Nanobody substitutions against a Planctomycetaceae 8-oxo-dGTP diphosphatase

The starting design was a 119-residue nanobody (VHH), modelled with its binding loops against strands and a C-terminal helix of 8-oxo-dGTP diphosphatase from Planctomycetaceae. All structures and binding effects described here were computed rather than measured.

Target sequence: MSARKSNRIGIAVVEYQRQFLIGVRDAHAPLAGFHEFPGGKCEPDESAEQCAVRECLEETGLKVTALQEIRYEEHAYDHADVQLHFWLCQPVETQTVFTDQNLKGFHWIPAKHLLDLRFPEANKSLIELLVNTYASE

Starting design: QVKLQESGGGLVQPGGSLRLSCASSVPILRFTTIGWYRQAPGKQRELVAGIILLRRLEYADSVKGRFTISRDDAKNTVFLQMNSLTTEDTAVYYCNAKAVRGGKDYDYWGQGTQVTVSS

This is the structural model for those sequences.
């Protein structure tokens, strides 16, 4: 038997002033209507850190700096394992955050409101961490 | 290899102050949490103060208002300023840091520094 396929996913948890950059999954994608962070499949020879930054730029137009990996999750599906790497990020240029930027359907959501959103079950413990860390103040 | 080295412990009279330092061999920004635990003789190790996700400060109820955690990122060092000490603060104080790296959770401990509050 050959080795199982392994898909590495880089996810940008973008924070600024206790707000997070959040989108809604496409109506024709799995888990349609669920909220999501920017992210996607790592390219060959790409670290999950680099992937999170690249995917955030591609999906939202926002340049970010990755600060630290804050969560890792591994999920087994049919013939593939999925490895989710969550990287805490912040915008590179902060003077225009919250102005009229086109973020391609992504929006800044206050940490205190994250529990009101529908995230995939795999994200539940991460959302609780973010709310507990950022929602007071 | 990540190493944490505590310093600044010693003997102090009740009502006195001490400042503990925890030097890290790597930048503080690599940790999801970093802070201080203490263990008195015959007791379980307990959280004293921590920094969570580079932002949230957390304190045990018994030390709130008396202890302050802080950091100097340029020196890879976390501090615990301890004021208004009582004999109940006598313990070995440990620096602790947690990280996620390469899909694994890591938990690092220093060797500890003794704080003794005695008249």
């Amino acid at each position: 038997m050959s080795a199982r396929k392994s898909n590495r996913i880089g996810i940008a948890v973008v924070e600024y002033q206790r707000q997070f950059l959040i989108g809604v999954r496409d109506a024709h994608a799995p888990l349609a209507g669920f909220h999501e962070f920017p992210g996607g499949k790592c390219e060959p020879d790409e670290s999950a850190e680099q992937c999170a930054v690249r995917e955030c730029l591609e999906e939202t137009g926002l340049k970010v700096t990755a600060l630290q990996e804050i969560r890792y999750e591994e999920h087994a599906y049919d013939h593939a394992d999925v490895q989710l790497h969550f990287w805490l990020c912040q915008p590179v240029e902060t003077q225009t955050v919250f102005t009229d930027q086109n973020l391609k359907g992504f929006h800044w959501i206050p940490a205190k409101h994250l529990l009101d959103l529908r995230f995939p079950e795999a994200n539940k413990s991460l959302i609780e961490l973010l709310v507990n860390t950022y929602a007071s103040e | 290899q990540v190493k944490l080295q505590e310093s600044g412990g010693g003997l102090v009279q009740p009502g006195g102050s001490l400042r503990l330092s925890c030097a890290s061999s790597v930048p503080i920004l690599r940790f999801t949490t970093i802070g201080w635990y203490r263990q008195a003789p015959g007791k379980q190790r307990e959280l004293v103060a921590g920094i969570i996700l580079l932002r949230r400060l957390e304190y045990a109820d018994s030390v709130k208002g008396r202890f302050t955690i802080s950091r100097d990122d340029a020196k890879n060092t976390v501090f615990l300023q301890m004021n208004s000490l009582t004999t109940e603060d006598t313990a070995v104080y440990y620096c602790n840091a947690k990280a996620v790296r390469g899909g694994k959770d890591y938990d690092y401990w220093g060797q500890g520094t003794q704080v003794t509050v005695s008249s």

Numbering is sequential along each chain and follows no antibody scheme. In the binder's CDR2, L53 lay between target strand residue I70 and helix residues L129 and T133, while L54 rested on target Q68. Binder R55 formed a salt bridge with target E137 and lay against Y134 and the like-charged R18. Binder R56 met the helix at N132 and T133, and V100 in CDR3 touched target E69. Each mutant was made from and compared with the reference, meaning the best design up to that point.

L53V shortened the CDR2 leucine that contacted target I70, L129 and T133. This mutant was predicted to perform worse than the reference. It could not be placed reliably on the target, so its contacts were unknown, but valine may have been too short to span strand and helix.

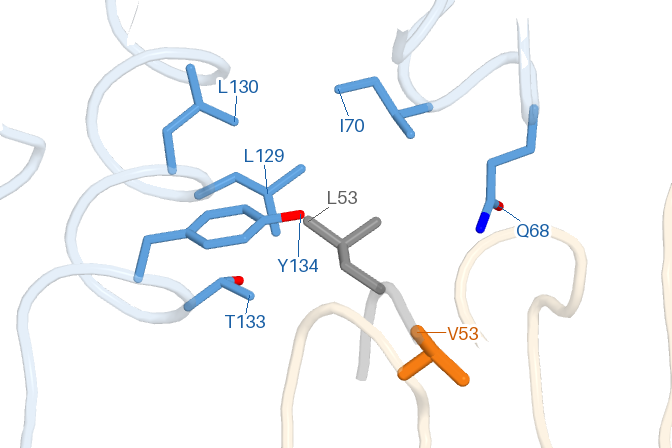
L53V near target I70, L129 and T133, with the old side chain in gray, the new one in orange and target residues in blue. The close-ups each come from a single predicted structure, whose polar contacts are dashed; only those that persist from model to model count as bonds in the text.

L53Y put an aromatic ring in place of the same leucine, among target I70, L129 and T133. Its computed effect on binding was unfavorable. No dependable binding geometry emerged. Tyrosine is longer, flatter and more polar than leucine, and plausibly fitted this largely nonpolar patch less well.

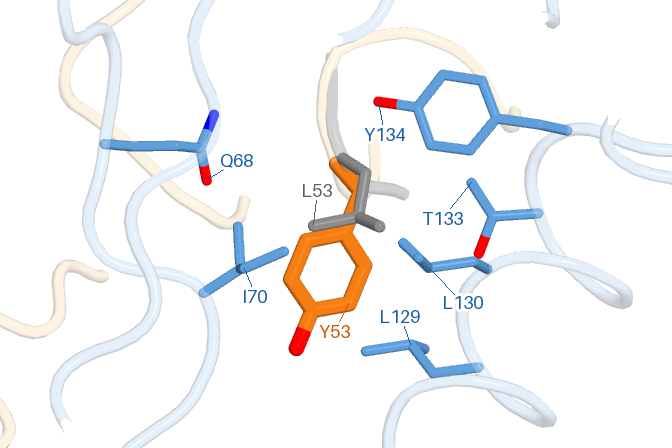
L53Y with target I70, L129, T133 and Y134.

V100H replaced the CDR3 valine that leaned on target E69. The model expected binding to fall, and left the mutant's position uncertain. Histidine can pair with a glutamate, but its polar ring may have been a poor replacement for a compact aliphatic side chain against this strand.

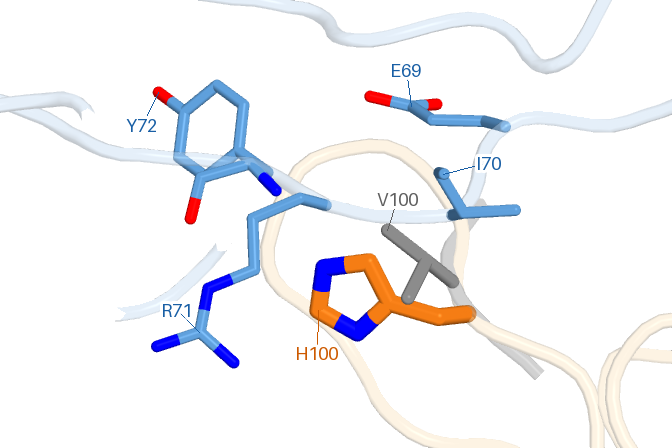
V100H beside target E69, I70, R71 and Y72.

L29R placed a positive charge in CDR1, where leucine only grazed target L67 and Q68. Given this substitution, the nanobody was predicted to bind worse. Without a trustworthy structure the cause stayed unclear, and the leucine's light contacts did little to explain it.

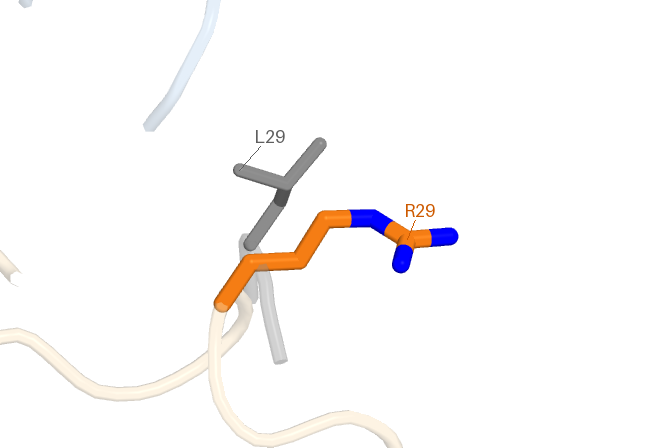
L29R, with no target residue near enough to be drawn.

R56Y exchanged the CDR2 arginine that lay along target N132 and T133 and hydrogen-bonded to the N132 backbone. The change was judged destabilizing for the modelled complex, whose arrangement was uncertain. Tyrosine probably could not reproduce arginine's flexible reach to the backbone near the end of the helix.

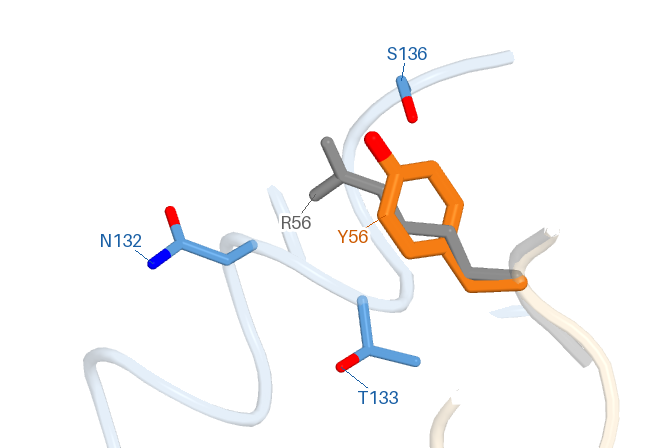
R56Y laid onto the earlier design's pose, with target N132, T133 and S136.

V100I added a carbon to the binder valine resting on target E69. This form performed better than the reference in the prediction. Isoleucine kept the E69 contact and also reached target I70 and R71, which suggested that the gain came from covering more of the strand with a similarly branched side chain. V100I was carried forward as the new reference.

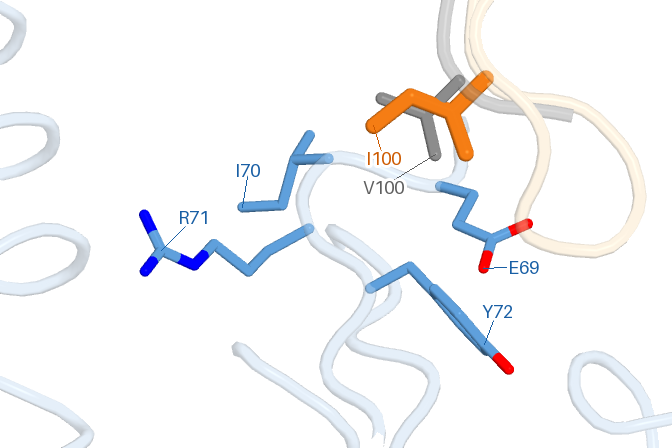
V100I beside target E69, I70, R71 and Y72.

G103W put a large side chain on a CDR3 glycine whose backbone hydrogen-bonded to target E69. The predicted effect was strongly unfavorable, and no reliable complex was obtained. The indole may have crowded the target, or the loop may have needed a backbone shape that glycine adopts most easily.

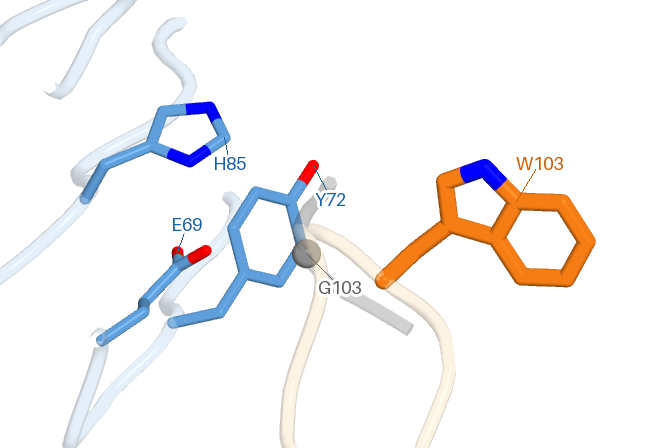
G103W with target E69, Y72 and H85.

R56T placed a short polar residue where binder arginine had touched target N132 and T133 and bonded to the N132 backbone. Binding was expected to fall sharply. The new contacts could not be established, but threonine was probably too short to reach the helix. Together with R56Y, this pointed to a need for arginine's length and hydrogen-bond donors.

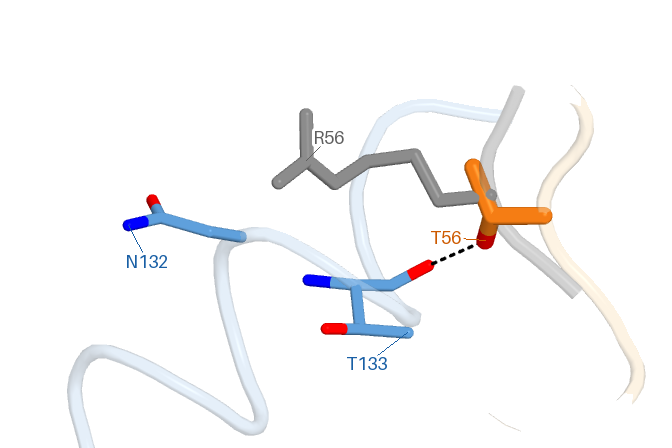
R56T next to target N132 and T133.

L53G removed the binder side chain that sat against target I70, L129 and T133. With glycine there, the nanobody was predicted to bind far worse, and its placement was unresolved. Lost nonpolar contact and a looser loop were likely causes. Leucine had now outperformed both smaller and larger residues, as would follow from a close fit.

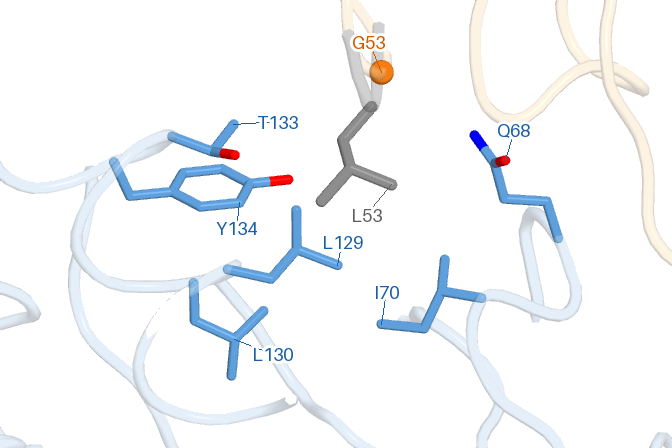
L53G laid onto the earlier design's pose, with target I70, L129 and T133.

G102D introduced an acid at a CDR3 glycine that also made a backbone hydrogen bond to target E69. The computed verdict was that it stabilized binding. Aspartate kept that bond and added no new contact, so the contacts did not explain the gain, though a less flexible loop was one possibility. The reference became V100I+G102D.

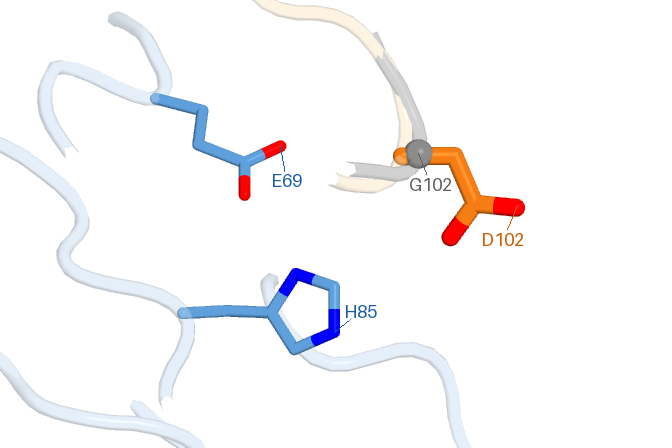
G102D with target E69 and H85.

I100F swapped in an aromatic ring for the binder isoleucine lying across target E69, I70 and R71. The mutant was predicted to perform far worse than the reference and had no well-defined position on the target. Hydrophobicity alone seemed insufficient here, and the ring was probably too bulky.

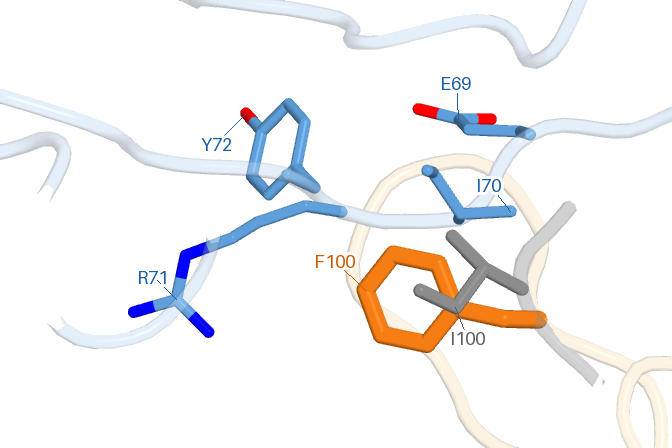
I100F beside target E69, I70, R71 and Y72.

I100N put an amide of similar size in place of that isoleucine on target E69, I70 and R71. Its modelled effect on binding was unfavorable. Asparagine touched only E69, binder G103 lost its backbone bond to that residue, and binder R55 lost contact with target T133. In CDR1, L29 settled against target L67, and L29 and F31 gained backbone hydrogen bonds to target Q68. These gains apparently did not make up for the looser fit of CDR3.

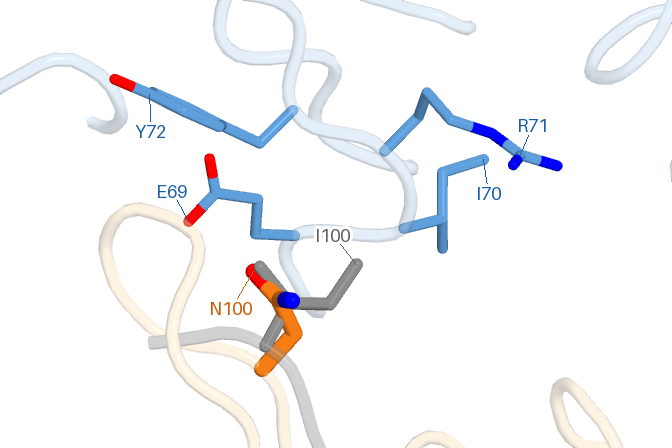
I100N beside target E69, I70, R71 and Y72.

I100W brought the largest aromatic side chain to the same binder position over target E69, I70 and R71. The model expected binding to drop steeply and found no convincing way to seat the mutant. As with phenylalanine, the ring likely exceeded the room between CDR3 and the strand.

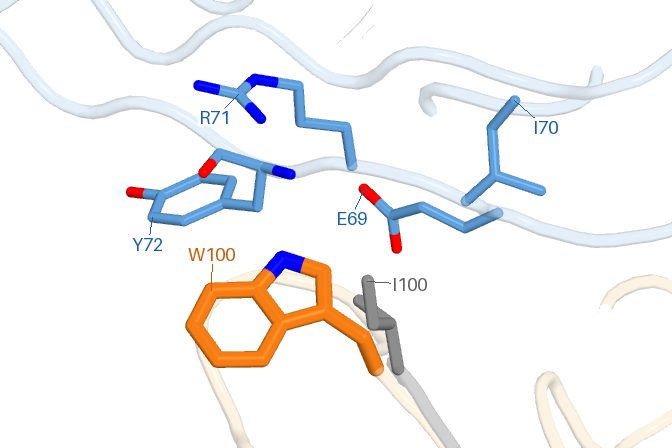
I100W beside target E69, I70, R71 and Y72.

L29I moved the branch point of the CDR1 leucine that brushed target L67 and Q68. With this substitution, the nanobody was predicted to bind far better. Binder I29 and F31 made backbone hydrogen bonds to target Q68, binder R30 gained a salt bridge with target E49, and binder L53 gained a backbone hydrogen bond to target Y134. Since these came from backbone atoms and other residues, the β-branched side chain may have acted by shaping CDR1 to lie along the strand. L29I was added to the reference.

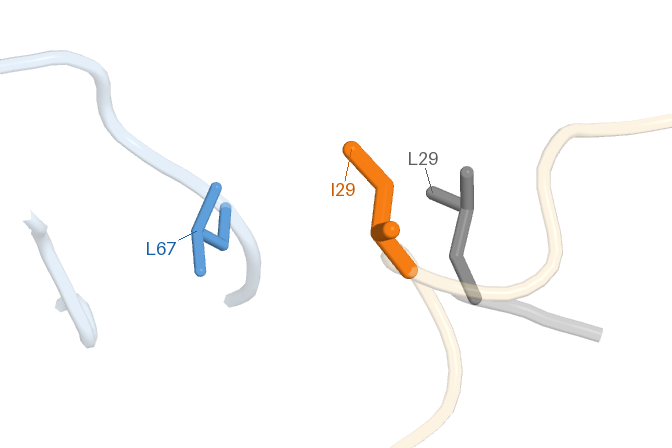
L29I next to target L67.

G103K put a long, positive side chain on the CDR3 glycine whose backbone bonded to target E69. The change was computed to be strongly destabilizing for binding. Lysine lay against target Y72 and hydrogen-bonded to Q83, but the backbones of binder residues 102 and 103 both lost their bonds to E69. Taken with G103W, this suggested that a large side chain here disturbed the loop's approach to the strand.

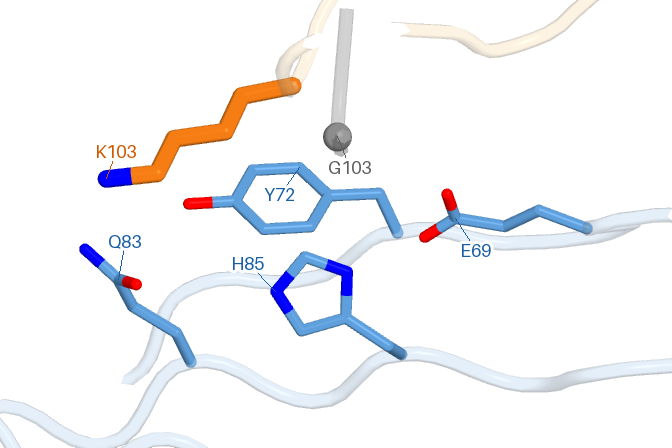
G103K with target E69, Y72, Q83 and H85.

I29E placed an acid at the CDR1 isoleucine whose backbone bonded to target Q68. In the prediction, this form did far worse than the reference. Glutamate only skimmed target L67 and Q68. The bonds from binder residues 29 and 31 to Q68 disappeared, as did those from binder R30 to target E49 and binder L53 to target Y134. These were the contacts that had arrived with isoleucine, supporting the idea that it set the loop's shape.

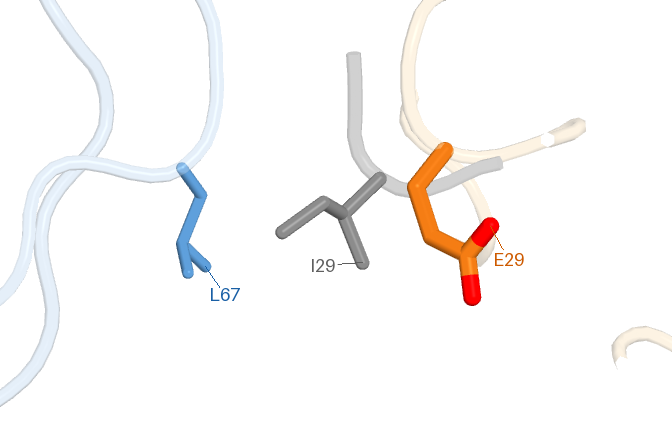
I29E next to target L67.

The best design overall was L29I+V100I+G102D, which had a confidently modelled interface and was predicted to bind far better than the starting design.

Final design: QVKLQESGGGLVQPGGSLRLSCASSVPIIRFTTIGWYRQAPGKQRELVAGIILLRRLEYADSVKGRFTISRDDAKNTVFLQMNSLTTEDTAVYYCNAKAIRDGKDYDYWGQGTQVTVSS

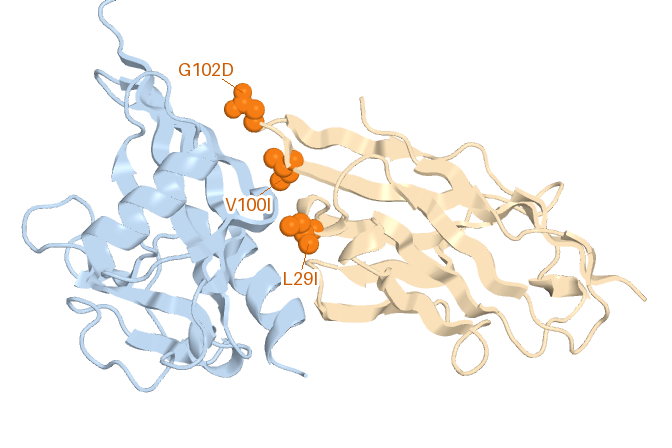
The whole final complex, with the target in pale blue, the binder in pale orange and the side chains of L29I+V100I+G102D as orange spheres.

Against this target, the predictions favored a binder that made backbone hydrogen bonds to strand residues Q68 and E69 while holding the neighbouring helix with side chains. In CDR1 they favored isoleucine at 29, with the backbones of I29, F31 and T32 bonded to target Q68 and R30 paired with target E49. In CDR3 they favored isoleucine at 100 across target E69, I70 and R71, aspartate at 102 and glycine at 103. In CDR2 they favored leucine at 53 between target I70, L129 and T133, and arginine at 56 reaching the target N132 backbone. Binder L54, on target L67, and R55, against target E15, R18 and Y134, also belonged to the final interface but were never varied.

The predictions disfavored charged residues at binder position 29, smaller residues or tyrosine at 53, threonine or tyrosine at 56, rings or polar groups at 100, and large side chains at 103.